Biochemist: The target is ribonuclease VapC from Janthinobacterium.

Its sequence is: MGAYLVDTDVIVAARKGSAAPAGVVAFFEQIAPEDRYVPVQVIAELRAGIQPSWRREAALDALALEGWLEAVLAEYAPRLLEFDLDCALVCARLQGRGTMLSVDRQIAAMGIAYGLTVVSGRLDSFAAQGLRLENPFK

The starting binder is: SKSRAEKIREEYDELLLVQARFRKGQLTKDEFLRQAGAIMIRIAMYLSGGKTSEAELRARYGGGTLESAKALIAAMPEQVQAPFKRLIALAE

Predicted starting complex, target first:
């Protein structure tokens, strides 16, 4: 019944709609839109994933993907979360994989600071004391 | 020399900066529409593969209005229209 912080891989999987993995479909069916949040770092990762289409000189495909990203932004507009001072203070105290300021560490810190469950297929990347995690790909 | 796709990418990146400036209150609605319109005209020119000149597109779509921007977007390939539609919706 709580609220969720949605990682990149879940949003990418959700693009397939009803053809997405069953657990991802179930997550979006069961969790109301107002209970789903996206960290701005995920937006950066999604846009970075479009760069191969630009480099392949597939401008129509690249622009179509940019359109999909704009739809994600519109869907999550009031629920895009920023990394603020409180997130930074939490992040400084976390122990885990990667560097202290890695994107995954920042997202974990946001999950703790905002009191959200992180939903991702990459649970090991977010493991931290006091953070709830859920893998919808299982 | 830059490819057509690279020119389009650079213009699209510039369009995103214009959008950011508008969202941050640094542009009026009219300034946003004029700047975004000019960039989208160049994108449309490059998408045409040189079949339509910038001067022709400015003559047809260069009014700097919401209406002219919508008309330009509708003339683009359907598969690329969505990001431009969402961008100009900020001015609605």
């Amino acid at each position: 019944m709580g609220a969720y912080l949605v990682d990149t891989d879940v949003i990418v999987a959700a693009r397939k709609g009803s053809a997405a993995p069953a657990g991802v479909v179930a997550f979006f069916e069961q969790i109301a839109p107002e209970d789903r949040y996206v960290p701005v770092q995920v937006i950066a990762e999604l846009r970075a994933g479009i760069q191969p289409s630009w480099r392949r000189e597939a401008a129509l495909d690249a622009l179509a993907l940019e359109g999909w990203l704009e739809a994600v932004l519109a869907e999550y507009a009031p629920r895009l979360l920023e990394f603020d001072l409180d997130c930074a203070l939490v992040c400084a105290r976390l122990q885990g994989r990667g560097t202290m300021l890695s994107v995954d560490r920042q997202i974990a810190a946001m999950g703790i600071a905002y009191g959200l469950t992180v939903v991702s297929g990459r649970l090991d990347s977010f493991a931290a004391q006091g953070l709830r995690l859920e893998n919808p790909f299982k | 020399s830059k490819s057509r796709a690279e020119k389009i990418r650079e213009e699209y990146d510039e369009l995103l900066l214009v959008q950011a400036r508008f969202r941050k209150g640094q542009l009026t609605k009219d300034e946003f529409l004029r700047q975004a319109g000019a960039i989208m005209i160049r994108i449309a020119m490059y998408l045409s593969g040189g079949k339509t000149s910038e001067a022709e597109l400015r003559a047809r779509y260069g009014g700097g209005t919401l209406e002219s921007a919508k008309a330009l977007i509708a003339a683009m390939p359907e598969q690329v229209q969505a990001p431009f539609k969402r961008l100009i919706a900020l001015a609605e």

Structural biologist: All structures and effects on binding here are computed, with none tested by experiment.

Biochemist: True or false: D13N would cost the binder some of its binding to the target.

Structural biologist: False; binding is predicted to be retained. Asp13, in the binder's first helix, forms a salt bridge with the target's Arg47, whereas neutral asparagine finds no lasting partner. The bridge apparently adds little, perhaps because pairing the charges barely repays the cost of taking them out of water. The starting design remains the parent, meaning the best so far, on which each new mutant is built.

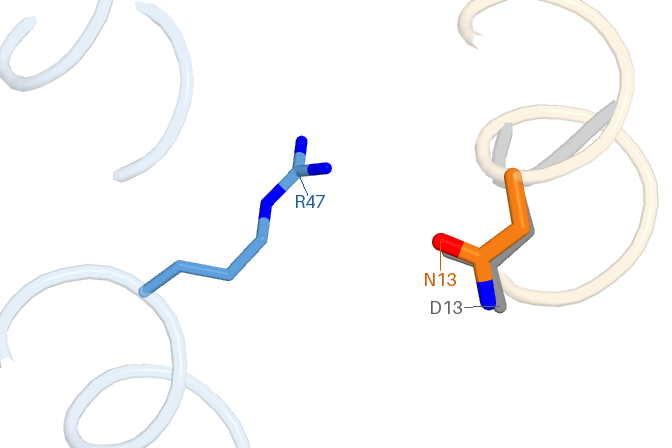
D13N beside the target's Arg47, with the old side chain in gray, the new one in orange and the target in blue. Throughout, dashed lines are the polar contacts of just the one model drawn; a bond that most other predictions lack is treated as absent in the text.

Biochemist: Does binding get worse or better with R9L?

Structural biologist: Most likely neither. Arg9, also in helix 1, lies against the target's Trp54, and leucine does the same. In this parent, a nonpolar side chain seems able to stand in for arginine's hydrocarbon stem. Arg9 stays.

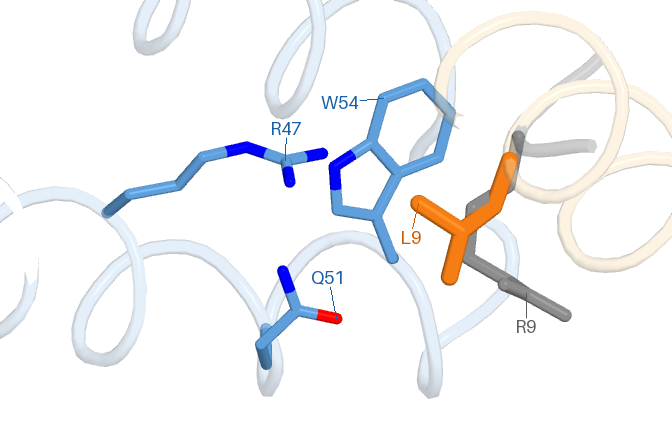
R9L with the target's Arg47, Gln51 and Trp54.

Biochemist: Would the I8V mutant be expected to bind less well than the parent?

Structural biologist: No, comparable binding is predicted. Ile8 in helix 1 rests on the target's Trp54. The smaller valine keeps that contact and also meets the target's Ala59 and Leu63, while binder Leu47 reaches target Leu60. These added contacts bring no net advantage, so Ile8 is kept.

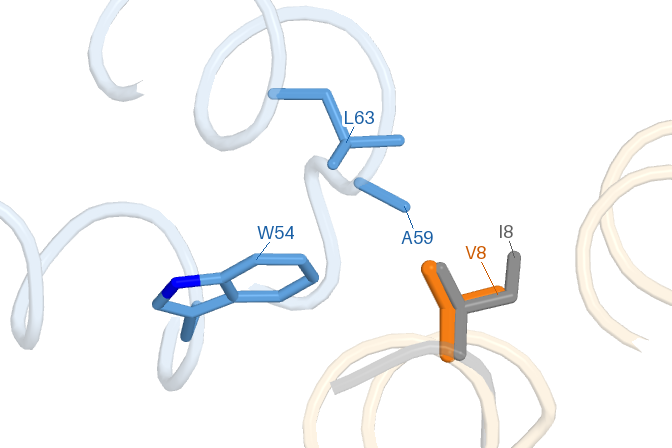
I8V with the target's Trp54, Ala59 and Leu63.

Biochemist: Is binding diminished in the R86Y mutant?

Structural biologist: No; it is predicted to be greatly enhanced. Arg86, in binder helix 5, lies against Glu70 and Ala71 on a target helix. Tyrosine keeps both and extends to Ala74, although binder Pro77 loses contact with target Leu60. Small alanine side chains leave a fairly flat, nonpolar surface, which a ring probably covers better than a flexible, charged arginine can. R86Y is carried forward.

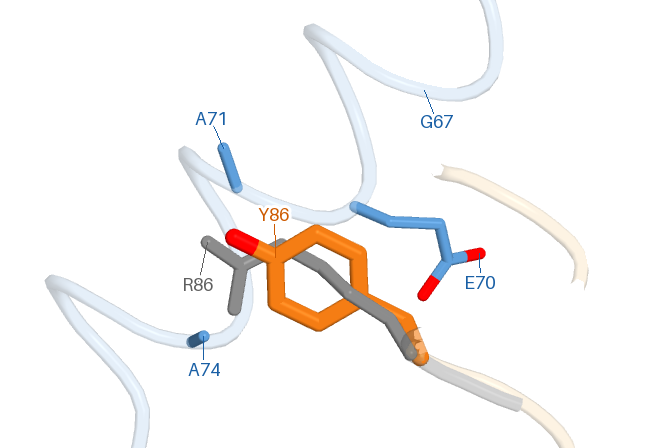
R86Y with the target's Gly67, Glu70, Ala71 and Ala74.

Biochemist: Pick the word for the I8Y mutant's binding: stronger or weaker?

Structural biologist: Much weaker, by prediction. Isoleucine sits against the target's Trp54, but the tyrosine mutant cannot be placed reliably on the target, so its contacts are unknown. Since valine is tolerated here, a bulky ring may simply not fit. The parent is unchanged.

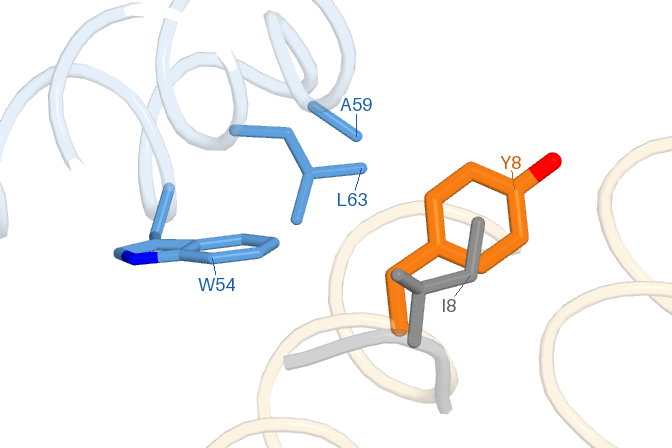
I8Y with the target's Trp54, Ala59 and Leu63.

Biochemist: Is E6Q better, worse, or the same as the parent for binding?

Structural biologist: Better, as modelled. Glu6 in helix 1 has no persistent contact, whereas glutamine hydrogen-bonds to the backbone of the target's Trp54. The binder's Arg9 also gains a hydrogen bond to the target's Gln51. An amide can donate a hydrogen bond where a carboxylate cannot, and removing a negative charge near the target's Glu57 may help too. E6Q joins the parent.

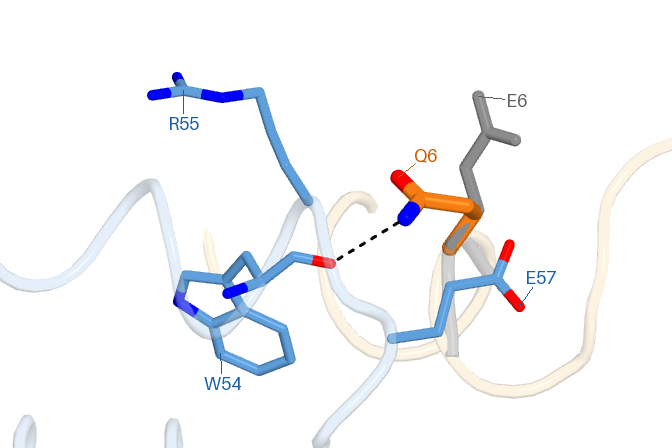
E6Q with the target's Trp54, Arg55 and Glu57.

Biochemist: True or false: Y86N would cost the binder some binding.

Structural biologist: True, and the predicted loss is large. Tyr86 spans the target's Glu70, Ala71 and Ala74, but asparagine touches only Glu70. It is probably too short and polar to cover the alanines. Tyr86 stays.

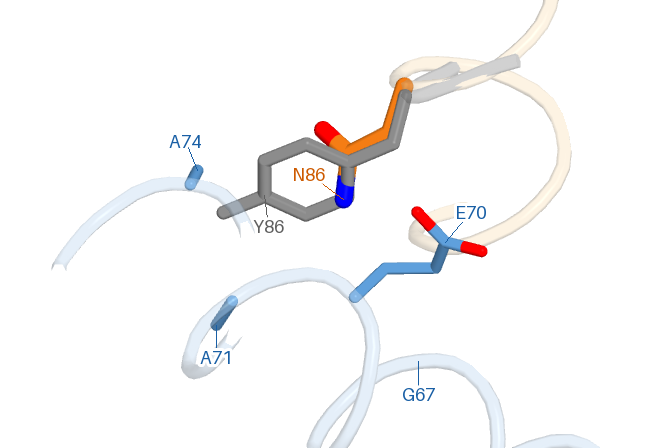
Y86N with the target's Gly67, Glu70, Ala71 and Ala74.

Biochemist: And with Y86F, does binding get worse or better?

Structural biologist: Most likely neither. In the model, phenylalanine covers the target's Glu70, Ala71 and Ala74 just as tyrosine does. That suggests the ring does the work and the hydroxyl is dispensable. With nothing gained, the parent keeps tyrosine.

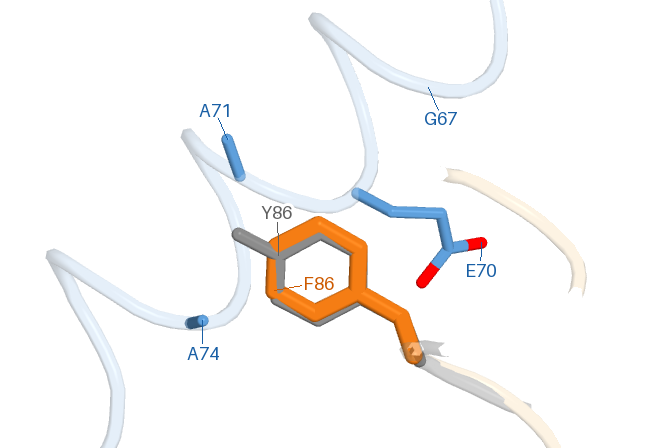
Y86F with the target's Gly67, Glu70, Ala71 and Ala74.

Biochemist: Is R9M predicted to bind less well than the parent?

Structural biologist: Yes, weaker binding is expected. Arg9 now hydrogen-bonds to the target's Gln51 as well as leaning on its Trp54, and methionine keeps only the Trp54 contact. Losing the bond seems to outweigh any relief from removing a positive charge near the target's Arg55. The parent that tolerates leucine lacks this bond, which may explain the difference. Arg9 is retained.

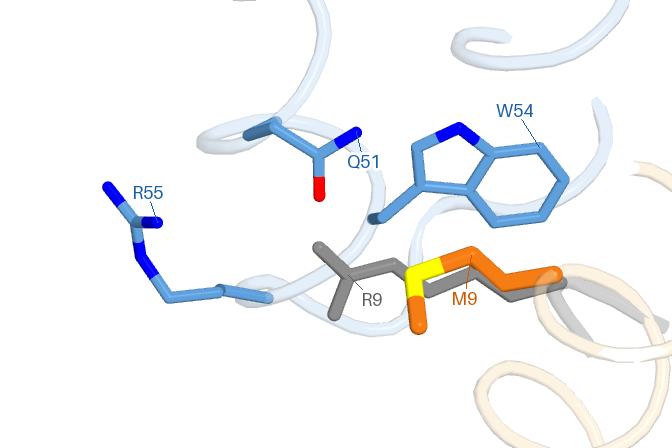
R9M with the target's Gln51, Trp54 and Arg55.

Biochemist: Is binding diminished with Y86L?

Structural biologist: Yes, diminished, according to the prediction. Leucine still meets the target's Glu70 and Ala71 but falls short of Ala74, which both aromatic rings reach. Being hydrophobic is apparently not enough here without a ring's length and flat face. The substitution is dropped.

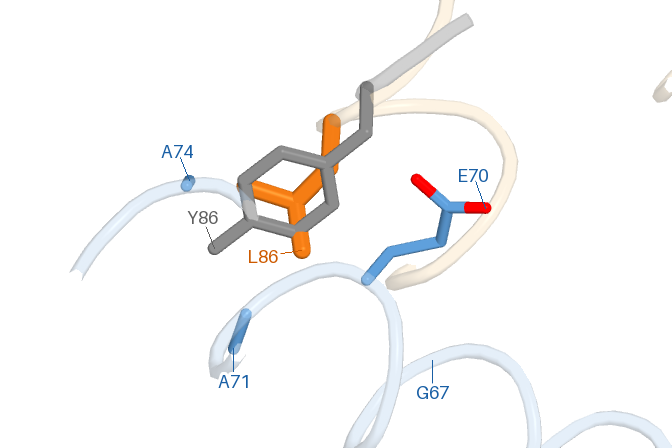
Y86L with the target's Gly67, Glu70, Ala71 and Ala74.

Biochemist: Which word fits binding by the A5I mutant: stronger or weaker?

Structural biologist: Weaker, and by a wide computed margin. Ala5 in helix 1 sits against Glu57 in a target loop. Isoleucine touches the target's Trp54 and Ala59 as well, and binder Leu47 picks up target Leu63, so the contacts alone do not explain the loss. Possibly the branched side chain crowds a spot where the proteins approach closely. Ala5 stays.

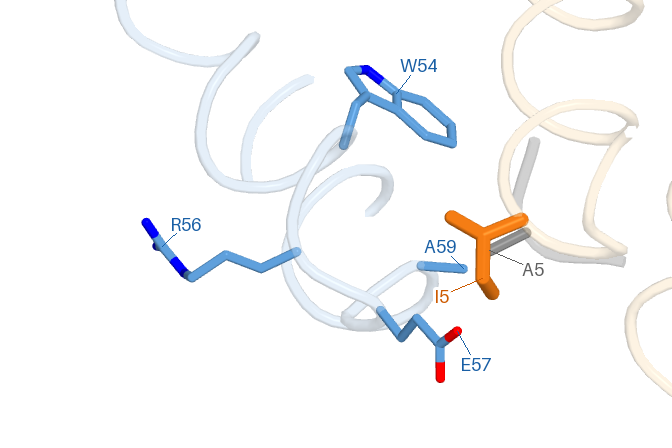
A5I with the target's Trp54, Arg56, Glu57 and Ala59.

Biochemist: For binding the target, is R9V better, worse, or the same as the parent?

Structural biologist: Worse, by prediction. Like methionine, valine keeps contact with the target's Trp54 but cannot hydrogen-bond to its Gln51. A new contact between binder Leu47 and target Leu63 does not make up the difference. This again points to a role for arginine's polar tip, and the parent keeps it.

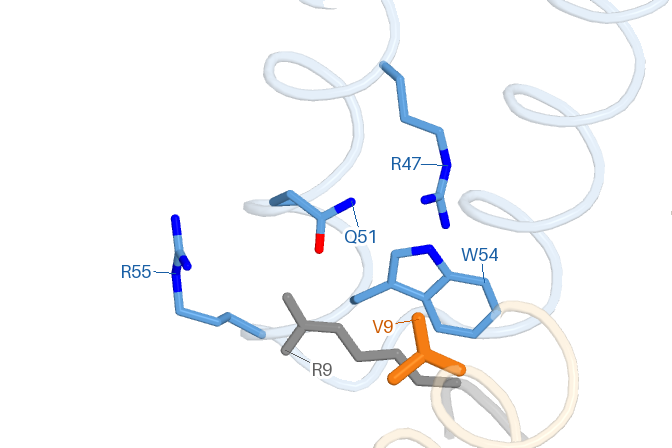
R9V with the target's Arg47, Gln51, Trp54 and Arg55.

Biochemist: True or false: L87I would cost the binder some of its hold on the target.

Structural biologist: False; it is predicted to gain binding. Leu87 in helix 5 makes no consistent contact, and isoleucine only grazes the target's Glu70. So light a touch hardly explains the gain, though moving the side chain's branch might subtly change how the helix sits. L87I is carried forward.

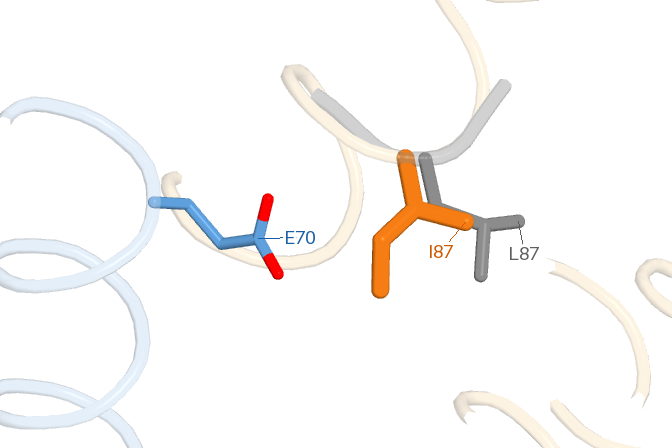
L87I with the target's Glu70.

Biochemist: Can you tell me whether binding gets worse or better with S3Y?

Structural biologist: Worse, most likely. Ser3, in the loop before helix 1, hydrogen-bonds to the target's Glu57, while the modelled tyrosine has no stable partner. Binder Lys2 and Ile8 gain contacts with target Glu57 and Ala59, respectively, without compensating. Tyrosine presumably holds its hydroxyl too far from the backbone to replace serine's. Ser3 stays.

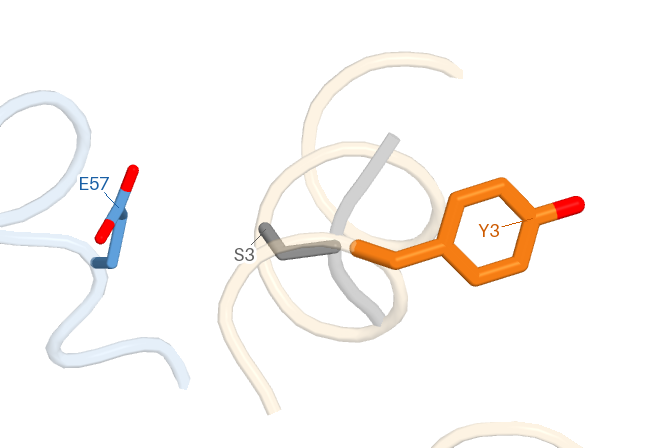
S3Y with the target's Glu57.

Biochemist: Would Q19K be expected to bind less well than the parent?

Structural biologist: No; better binding is expected. Gln19 in helix 1 only brushes the target's Glu70, whereas lysine forms a salt bridge with it. The longer reach and positive charge probably suit this acidic residue, which the binder's Tyr86 and Ile87 also touch. Q19K becomes part of the parent.

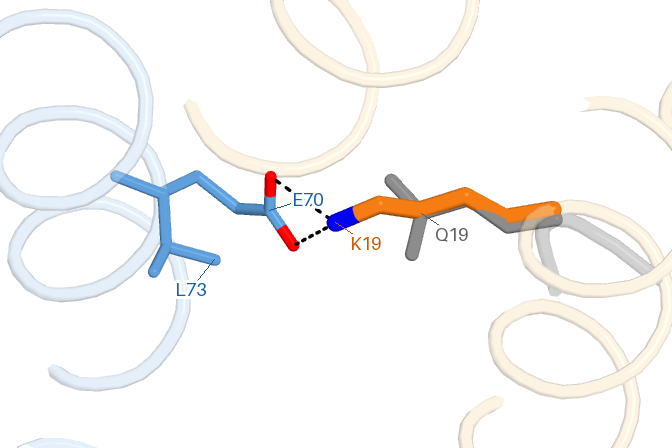
Q19K with the target's Glu70 and Leu73.

Biochemist: Is binding diminished in the Y12F mutant?

Structural biologist: No, predicted binding is undiminished. Tyr12 in helix 1 nestles against the target's Trp54, Leu63 and Glu66, and phenylalanine preserves those contacts. Here too the ring seems to matter more than the hydroxyl. The parent retains Tyr12.

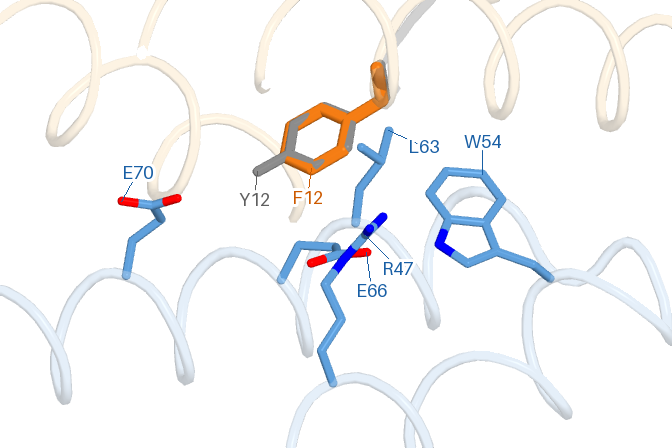
Y12F with the target's Arg47, Trp54, Leu63, Glu66 and Glu70.

Biochemist: Pick the word for binding with F84Y: stronger or weaker?

Structural biologist: Neither; it is computed to be about equal. Phe84 in helix 5 rests on the target's Leu63, while tyrosine makes only glancing contact with it. A hydroxyl has little to offer a leucine side chain, yet the looser contact carries no evident penalty. Phe84 stays.

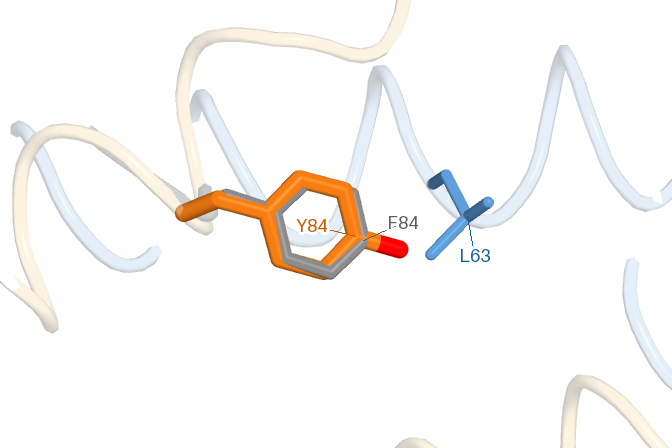
F84Y with the target's Leu63.

Biochemist: Which design comes out best overall?

Structural biologist: The one combining E6Q, Q19K, R86Y and L87I. It is predicted to bind far better than the starting design, and its interface is modelled with confidence.

Its sequence is: SKSRAQKIREEYDELLLVKARFRKGQLTKDEFLRQAGAIMIRIAMYLSGGKTSEAELRARYGGGTLESAKALIAAMPEQVQAPFKYIIALAE

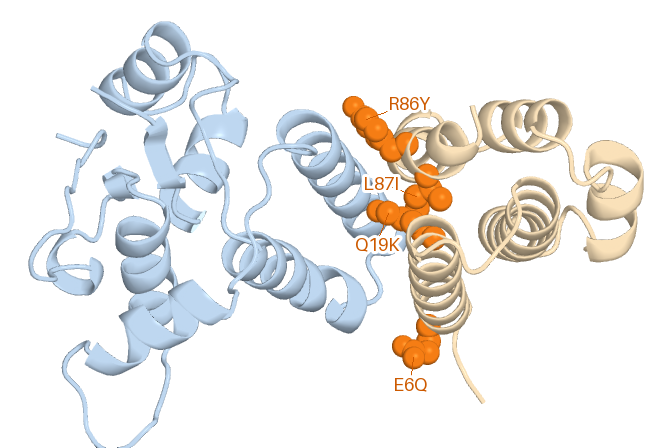
The whole final complex, with the target in pale blue, the binder in pale orange and the side chains that differ from the start as orange spheres.

Biochemist: So what does this target want from a binder?

Structural biologist: The predictions favor helices 1 and 5 covering a largely nonpolar surface, with polar contacts around it. Binder Ile8, Arg9 and Tyr12 gather around the target's Trp54, while binder Tyr12, Val80 and Phe84 cover its Leu63. Binder Leu16 and Pro83 also lie in the interface but, like Val80, are never varied.

The clearest preference is for an aromatic ring at binder position 86, either tyrosine or phenylalanine, reaching the target's Ala71 and Ala74. Either ring also serves at 12 and 84, and isoleucine is preferred to leucine at 87, for unclear reasons. Among the binder's polar residues, the predictions favor Ser3, Gln6, Arg9 and Lys19, paired respectively with the target's Glu57, Trp54 backbone, Gln51 and Glu70. The salt bridge from binder Asp13 appears dispensable, at least in the starting design.

They disfavor added bulk near the target's Trp54 and Glu57: tyrosine at binder position 3, isoleucine in place of alanine at 5, and tyrosine at 8, where isoleucine or valine fits. They also disfavor arginine, asparagine or leucine at 86, and a nonpolar replacement for Arg9 once it hydrogen-bonds to the target's Gln51.